Trying side-chain replacements in a minibinder for LemA

The binding site on the LemA protein of Asanoa ferruginea posed a problem of mixed chemistry. Its largely helical surface set arginines and acidic residues beside leucines and valines, so a binder had to cover greasy patches without stranding the neighboring charges. All structures and binding outcomes here came from computation rather than measurement.

Target sequence, possibly a single domain: MLALLGTVVGASVTLFADRVRARRDQNLRRHETLRNAYGTYLGALHTTSEELRAVSLGEHAADVSRQSAARTAFRSAKLNIHREQLVLLAPERAVLAGDEAFRTLRELRDVVAEGGDLQSVEYQQVLDRYQAALGTLRDVMRADLGSPALGHGVTF

Starting minibinder, three helices in 91 residues: MSEEVKKLFEKLRKDYKNLADAIVAYRKRRGLTDIIPKEDVEPYFDLEVQQNEIEEKLKASGDPNLAKNLDEFDRIIDEGADKLYERIKKL

Here is the predicted structure of the unmutated complex.
Amino acid sequence: MLALLGTVVGASVTLFADRVRARRDQNLRRHETLRNAYGTYLGALHTTSEELRAVSLGEHAADVSRQSAARTAFRSAKLNIHREQLVLLAPERAVLAGDEAFRTLRELRDVVAEGGDLQSVEYQQVLDRYQAALGTLRDVMRADLGSPALGHGVTF
Amino acid sequence: MSEEVKKLFEKLRKDYKNLADAIVAYRKRRGLTDIIPKEDVEPYFDLEVQQNEIEEKLKASGDPNLAKNLDEFDRIIDEGADKLYERIKKL
């Protein structure tokens, strides 16, 4: 039992020491891993934002409170898990931009839970900040994936 | 709150702390600019399975305060993640 935590930590340390020798071979896999993590996070943000909008319009089961529906919208997309994976996998600028998008979307959840909707000034102001944070995050992610070494943008 | 639910929250807090400590330790060594292959630390990032299991056990516990328990579940995760990000920002 005691060995399970020690084994995982010990294996991680040993693997990191070996990575110095194998770094070149892993670069392509790192790029693919990052692209997948970015797509997953953006997808989770999108799903969560759409569910919160639905709750704000009253589109939830009549026997589920608005507060519970808003929290479920946040929980169902596993957004916290994807945010944590981003911290491990991404460069700092994407980590920080992703956190800002997360926090503004969480503010929107709270506004919706308290009764805010598309007619509310507070809802509109928080939504605007979320959309700006999301735009910044997308720009950072595109820059990371289009790296200076490639010099090309993503085709539309 | 039943004893089973208390144990589930204790497990959730412990699991999250262990994960956060591992992430911080790794990033402290590597900094925040390197892209890290997920397989290097994948055993610690099986969070969806772990959290889903705790959530399902809360639902199955029979505790009459299910809605309150799910709110506490969410709060523990939110606070853990916020603390993790604050620790990362200080590196």
């Amino acid at each position: 039992m005691l060995a399970l935590l020690g084994t995982v930590v010990g294996a991680s340390v040993t693997l990191f020491a070996d990575r110095v020798r194998a770094r070149r071979d892993q670069n392509l896999r790192r790029h693919e891993t990052l692209r997948n993590a970015y797509g997953t996070y953006l997808g989770a943000l999108h799903t969560t934002s759409e569910e919160l909008r639905a709750v704000s319009l009253g589109e939830h089961a009549a026997d589920v409170s608005r507060q519970s529906a808003a929290r479920t919208a946040f929980r169902s997309a596993k957004l916290n898990i994807h945010r944590e994976q981003l911290v491990l996998l991404a460069p700092e600028r994407a980590v920080l931009a992703g956190d800002e998008a997360f926090r503004t979307l969480r503010e929107l959840r709270d506004v919706v839970a308290e009764g805010g909707d598309l007619q509310s000034v507070e809802y509109q102001q928080v939504l605007d900040r979320y959309q700006a944070a999301l735009g910044t995050l997308r720009d950072v992610m595109r820059a990371d994936l289009g790296s200076p070494a490639l010099g090309h943008g993503v085709t539309f | 709150m039943s004893e089973e639910v208390k144990k589930l929250f204790e497990k959730l807090r412990k699991d999250y702390k262990n994960l956060a400590d591992a992430i911080v330790a790794y990033r402290k060594r590597r900094g925040l600019t390197d892209i890290i292959p997920k397989e290097d630390v994948e055993p610690y990032f099986d969070l969806e399975v772990q959290q889903n299991e705790i959530e399902e056990k809360l639902k199955a516990s029979g505790d009459p305060n299910l809605a309150k328990n799910l709110d506490e579940f969410d709060r523990i995760i939110d606070e853990g993640a916020d603390k993790l990000y604050e620790r990362i920002k200080k590196l």

Each mutant was built on the incumbent, the best design up to that point, and compared with it. Replacements always refer to binder residues.

The first mutant was D78S/D82E, in helix 3. D78 had hydrogen-bonded to target N80 and paired with target R109, while D82 had formed salt bridges with target R83, R103 and R106. Carrying D78S/D82E, the binder was predicted to interact far more weakly than the incumbent. No reliable bound arrangement emerged. Removing one carboxylate and displacing another may have spoiled the match to this arginine cluster.

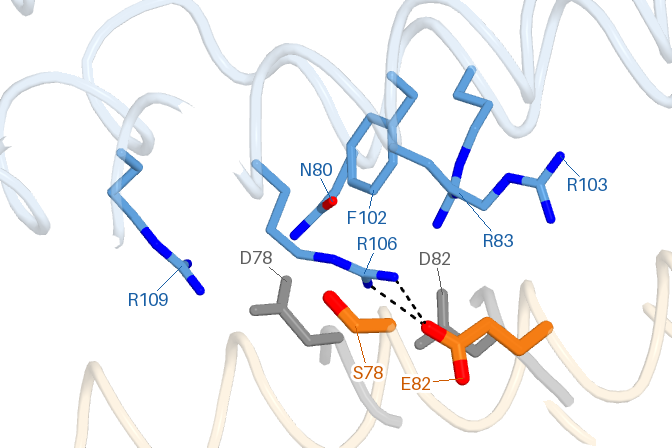
D78S/D82E is shown near target N80, R83, R103, R106 and R109, with old side chains gray, new ones orange and target residues blue. Here and below, any dashes link polar atoms that lie close in one sampled model; only those that persist from model to model count as bonds in the text.

E53I/N69Y changed residues in helices 2 and 3 that had made no lasting contact with the target. Versus the incumbent, this variant was predicted to be the stronger binder, and it took over. Neither new side chain engaged the target steadily, so their contacts did not explain the gain. Elsewhere, binder I23 settled against target V87 and binder E48 hydrogen-bonded to target Q85.

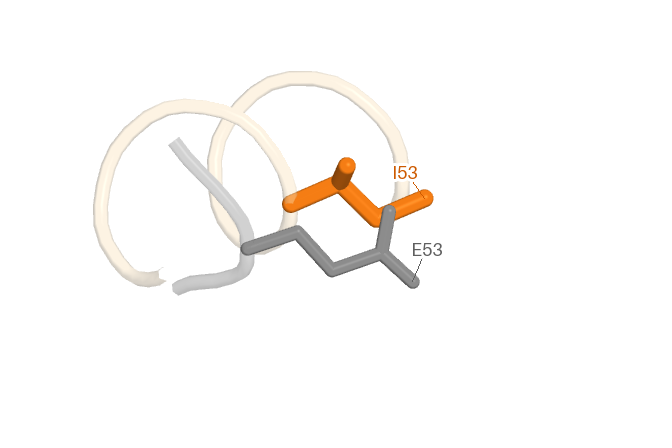
E53I is shown with no target residue near enough to draw.

Next came I23V/V41A/A81S/Y85H. I23 had rested on target V87 and L88, V41 on target L88, and A81 had grazed target N80 and R83. Y85 had hydrogen-bonded to the backbone of target R83 and lain against that residue, V87, V95 and D99. These replacements, when placed in the incumbent, favorably shifted predicted binding, and all were carried forward. In an adjusted pose, S81 hydrogen-bonded to target R83 and E84, and H85 lay against target R83, V87 and D99. V23 kept target V87, while A41 lost contact. A small hydroxyl plausibly suited the charged pair, though no single replacement could be credited.

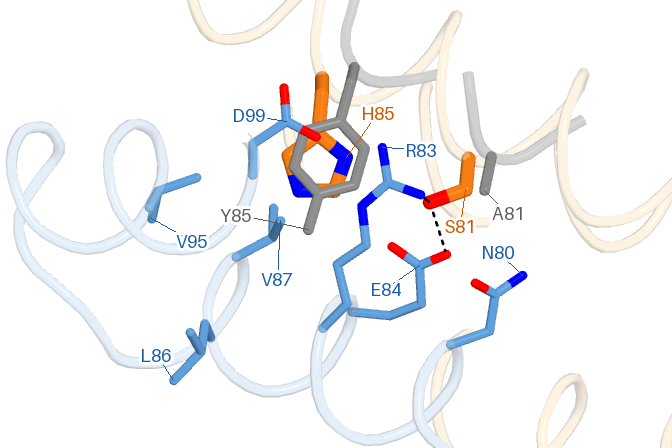
Y85H and A81S are shown with target R83, E84, V87 and D99.

In Q51I/L70Y, the outgoing glutamine had leaned on target I81 and the leucine on target R75. What Q51I/L70Y produced was much weaker predicted binding. Both new residues kept those partners, but the binder moved, and its Y16 lost a hydrogen bond to target E84 while its L32 left target A90 and P91. The new shapes may have fitted only at the expense of contacts elsewhere.

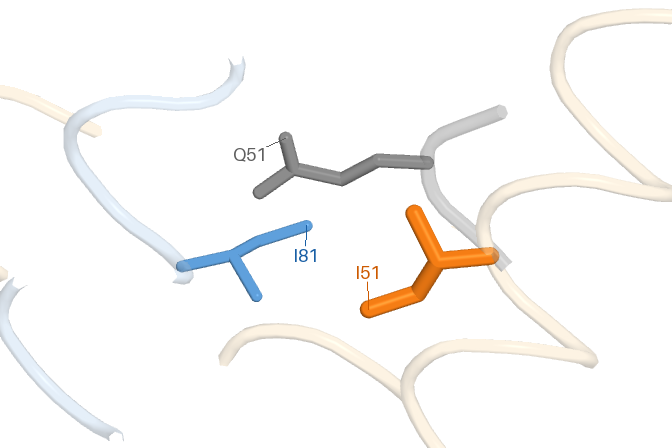
Q51I is shown beside target I81, with the old binder laid onto the new pose.

I35E/I36V altered the loop after helix 1, where I35 had no consistent partner and I36 touched target L88. What the pair did to modelled binding was strengthen it, making this mutant the incumbent. E35 lay against target R29, and V36 kept target L88 while adding a backbone hydrogen bond to target L28. Binder Y44 also gained a hydrogen bond to the backbone of target I81. An acidic residue near arginine and a smaller neighbor may together have seated the loop better.

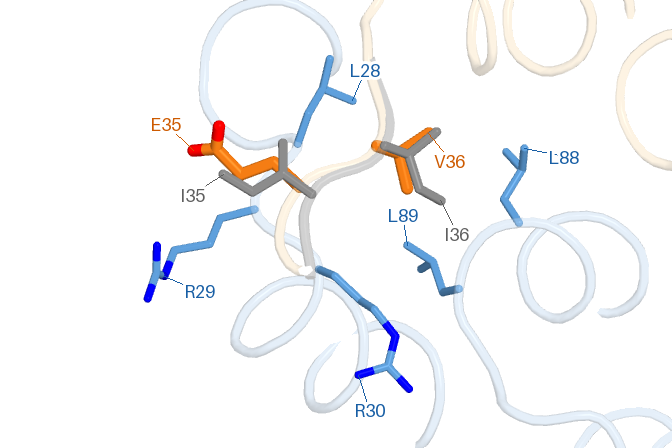
I35E/I36V is shown with target L28, R29, R30 and L88, the old binder overlaid on the new pose.

F73E/S81Y replaced a phenylalanine resting on target R75 and the serine bonded to target R83 and E84. With these replacements, the binder formed a weaker computed interaction than the incumbent. E73 paired with target R71, and Y81 lay on target R83 and V87 without the serine's hydrogen bonds. The pose moved and binder Y16 lost target N80 and E84, suggesting that tyrosine was too bulky at position 81.

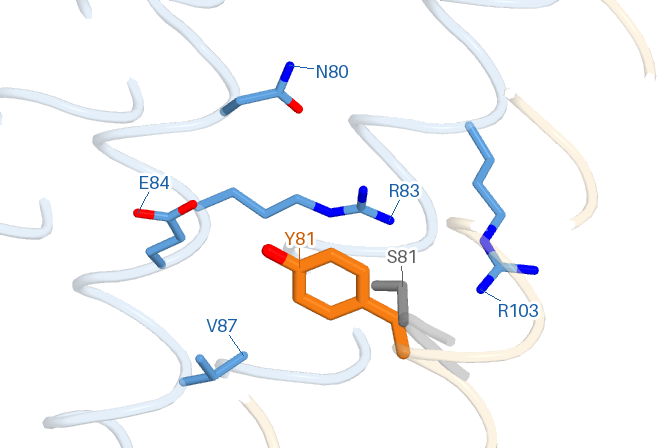
S81Y is shown with target R83, E84 and V87, the old binder superposed on the new pose.

E35K/F73P reversed the charge beside target R29 and again removed the ring from target R75. Against the incumbent, this variant was predicted to be much the weaker binder. K35 reached target L89 but sat near the like charge of target R30, and P73 made no lasting contact. Repulsion and a proline distorting helix 3 were both plausible causes.

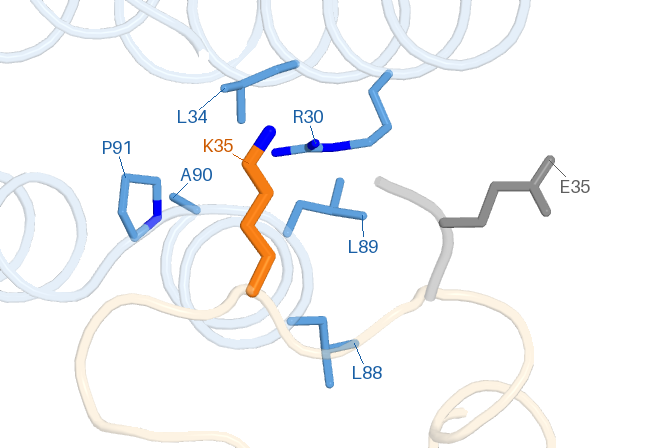
E35K is shown near target R30 and L89, with the old binder laid onto the new pose.

Y16I/E56G removed a helix 1 tyrosine that had hydrogen-bonded to target N80 and E84, and a helix 2 glutamate that had only brushed target V9. Placed in the incumbent, it shifted predicted binding very unfavorably. Neither new residue held a contact, and the pose changed. Isoleucine lacked the tyrosine's reach and hydroxyl, although glycine might also have loosened its helix.

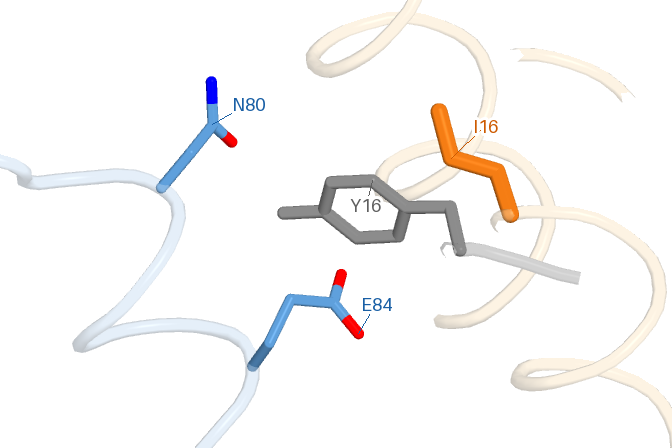
Y16I is shown with target N80 and E84.

A60V/L84F enlarged an alanine at the fringe of target L5 and V9 and a leucine lying on target V87. What it produced was essentially unaltered predicted binding, so the incumbent stayed. F84 spread across target R83, E84 and V87, while V60 found no partner. As the binder shifted, its Y44 lost target I81, so gains and losses may have cancelled.

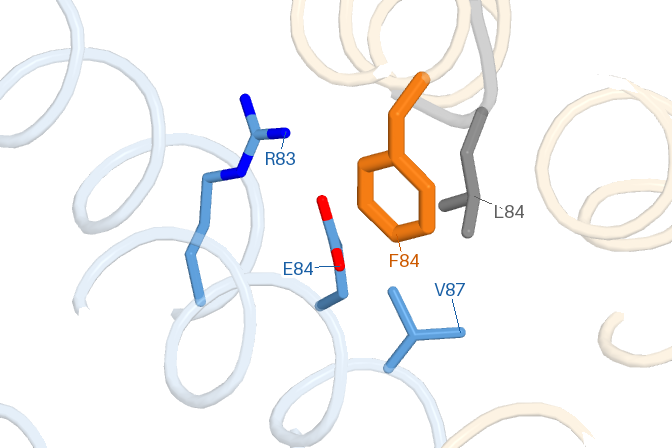
L84F is shown with target R83, E84 and V87.

L19A/E48T shortened two side chains. L19 had touched target E84, and E48 had lain on target V20 and I81 while pairing with target R23. What this did to computed binding was weaken it greatly. A19 lost contact and T48 retained only target I81. Both were probably too short, and threonine offered no charge to the arginine.

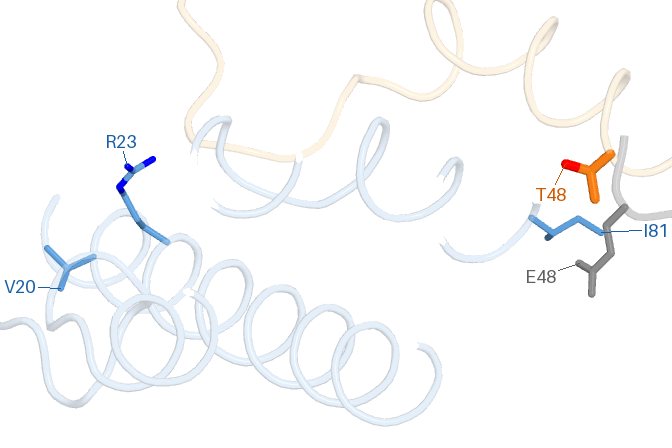
E48T is shown with target V20, R23 and I81.

Y44K/S81A/D82E/H85A reached into the middle of the interface. Y44 had hydrogen-bonded to the backbone of target I81 and covered that residue, E84, Q85 and L88. S81 had bonded to target R83 and E84, D82 to target R83, R103 and R106, and H85 had touched target R83 and D99 and bonded to E84. Carrying these replacements, the binder was expected to interact far more weakly than the incumbent. K44 lost contact, the alanines scarcely reached the target, and E82 kept only target R103. The loss probably reflected damage to packing and polar bonding alike.

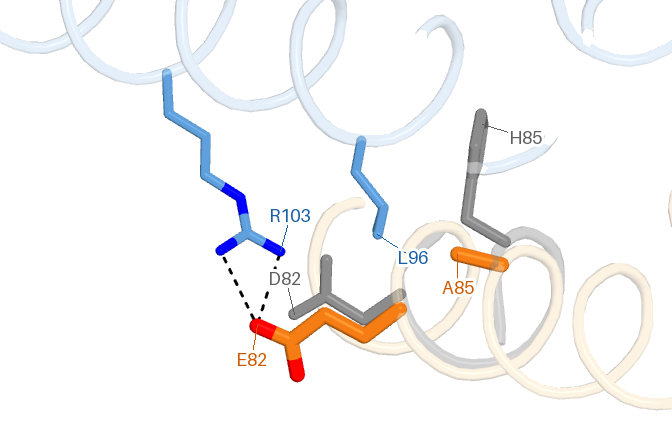
H85A and D82E are shown with target L96 and R103, the old binder overlaid on the new pose.

In L32G/D34A/F45P/Q50L, L32 had rested on target R30, A90 and P91, D34 had shared a backbone hydrogen bond with target R30, and F45 had covered target V20, R24 and L28. Q50 had no regular partner. Versus the incumbent, the variant was predicted to be the weaker binder. G32 and A34 merely skimmed the target, and P45 and L50 held no contact. Lost hydrophobic surface and a proline in helix 2 were likely contributors.

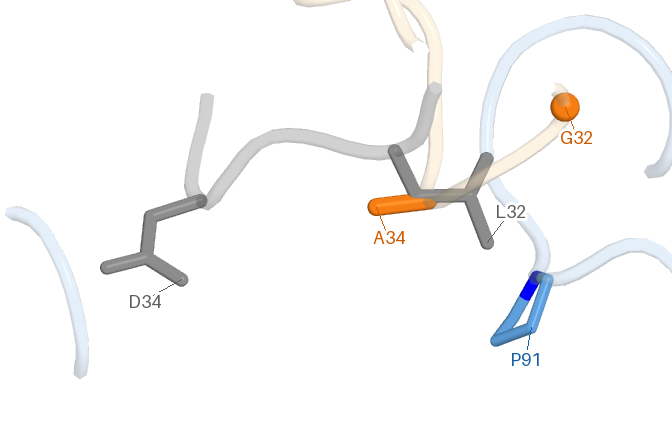
D34A and L32G are shown near target P91, the old binder superposed on the new pose.

D82W/I88T replaced the aspartate facing target R83, R103 and R106 and an isoleucine on target V87. Introduced into the incumbent, it unfavorably shifted modelled binding. The binder adopted a different pose, with W82 grazing target L96 and T88 on target L88. Tryptophan could not form salt bridges, which may have released helix 3 from the arginines.

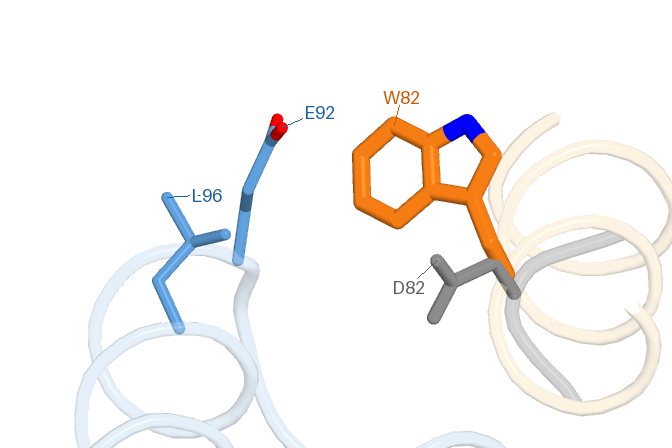
D82W is shown with target E92 and L96, the old binder laid onto the new pose.

V36P/K89Q changed the valine that touched target L88 and bonded to the backbone of target L28, along with a lysine that lay on target L96, paired with target D99 and sat near target R103. The predicted result was roughly unaltered binding, and the incumbent remained. P36 lost the backbone bond but touched target L88 and L89, and Q89 kept target L96. Giving up an attraction and a repulsion together may have cost little.

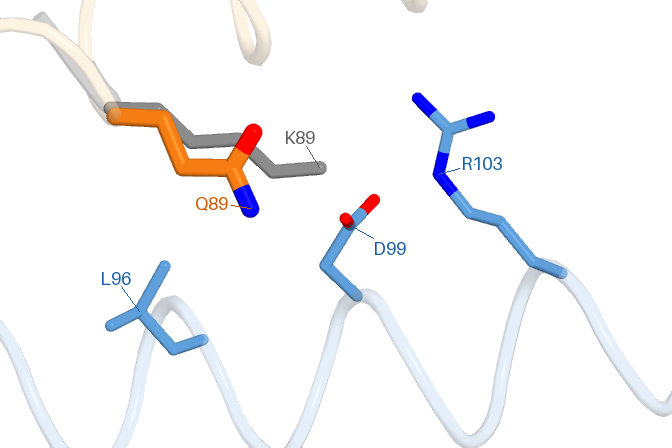
K89Q is shown with target L96, D99 and R103.

Y44F/V49A removed the hydroxyl from the tyrosine bonded to the backbone of target I81 and trimmed a valine lying on target A17 and V20. What it did to predicted binding was weaken it sharply. F44 kept the ring's packing but lost the hydrogen bond, and A49 lost contact. Either small deletion could have been responsible.

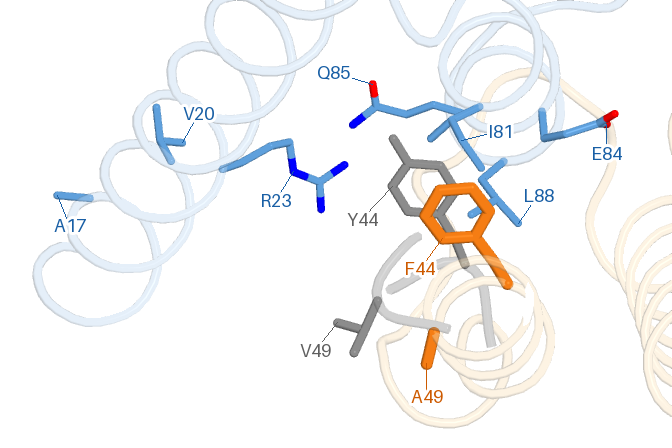
Y44F/V49A is shown with target A17, V20, I81, E84, Q85 and L88.

In L32K/V36I/F73L/I88L, the old residues had touched, in turn, target R30, A90 and P91; target L28 and L88; target R75; and target V87. So changed, the binder formed a weaker predicted interaction than the incumbent. K32 gained a salt bridge with target E92 and I36 bonded to the backbone of target L88, but L73 and L88 of the binder made little or no contact. Binder Y16 also lost target N80 and E84 as the pose moved, which may have outweighed the new salt bridge.

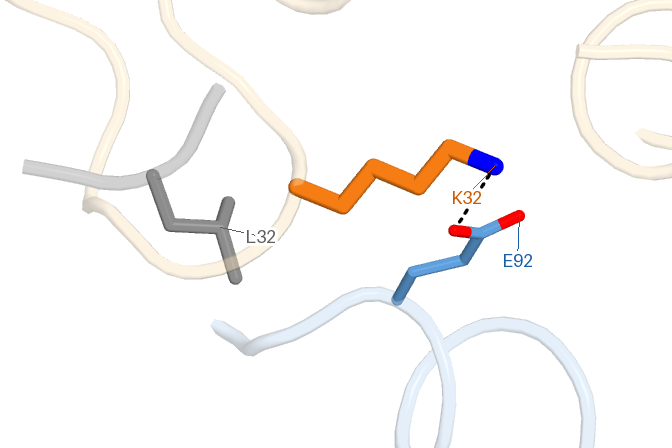
L32K is shown with target E92, the old binder overlaid on the new pose.

A60W/F73E replaced the alanine at the edge of target L5 and V9 and the phenylalanine on target R75. Versus the incumbent, the variant was predicted to be an about equally good binder and was not kept. W60 lay against target L5 and V9, while E73 only brushed target R75. Either the changes offset each other or neither mattered much. The latter would point to S81Y as the main cause of the earlier F73E/S81Y loss.

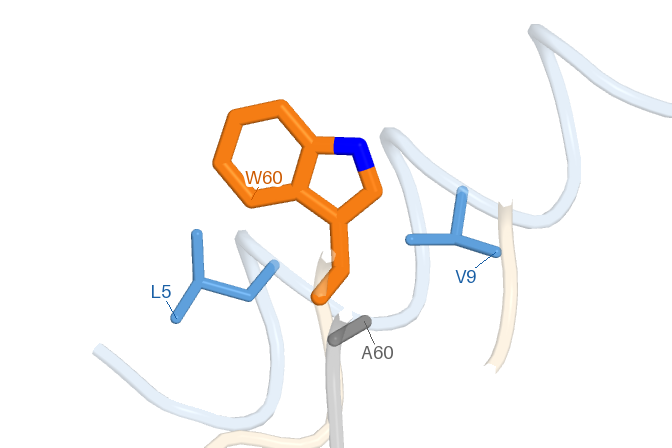
A60W is shown with target L5 and V9.

The best design overall carried I23V/I35E/I36V/V41A/E53I/N69Y/A81S/Y85H. It had a confidently modelled interface and was predicted to bind far better than the starting design.

Final sequence: MSEEVKKLFEKLRKDYKNLADAVVAYRKRRGLTDEVPKEDAEPYFDLEVQQNIIEEKLKASGDPNLAKYLDEFDRIIDEGSDKLHERIKKL

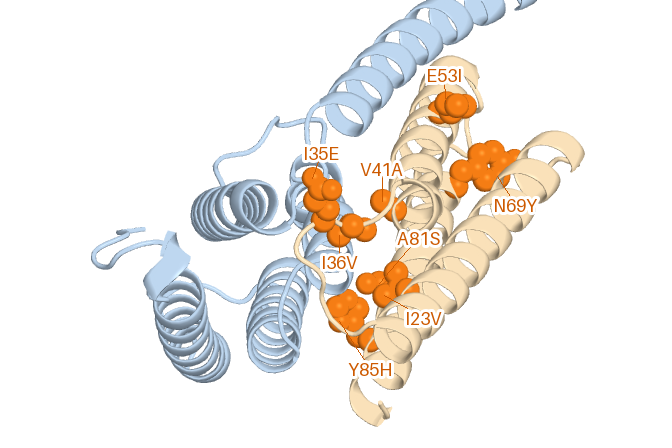
The whole final complex is shown with the target pale blue, the binder pale orange and side chains that differ from the start as orange spheres.

Since replacements always came in groups, the lessons for single positions remained inferences. The predictions favored a core built around target N80 through L88, with tyrosines at binder positions 16 and 44 supplying both packing and hydrogen bonds, a small serine at 81 and histidine at 85. They favored acidic side chains facing the target's arginines: binder D78 and D82 at target R83, R103, R106 and R109, binder E48 at target R23, and binder E35 beside target R29.

Hydrophobic side chains completed the favored interface, with binder F45 and V49 along the helix bearing target V20, binder L32 on target A90 and P91, and binder V23 and I88 on target V87. Binder positions 36, 60, 84 and 89 appeared more tolerant. The predictions argued against bulk at 81, anything tried in place of aspartate at 82, positive charge at 35, proline or glycine within the helices, and new contacts bought by moving the binder's Y16 or Y44 off its partners.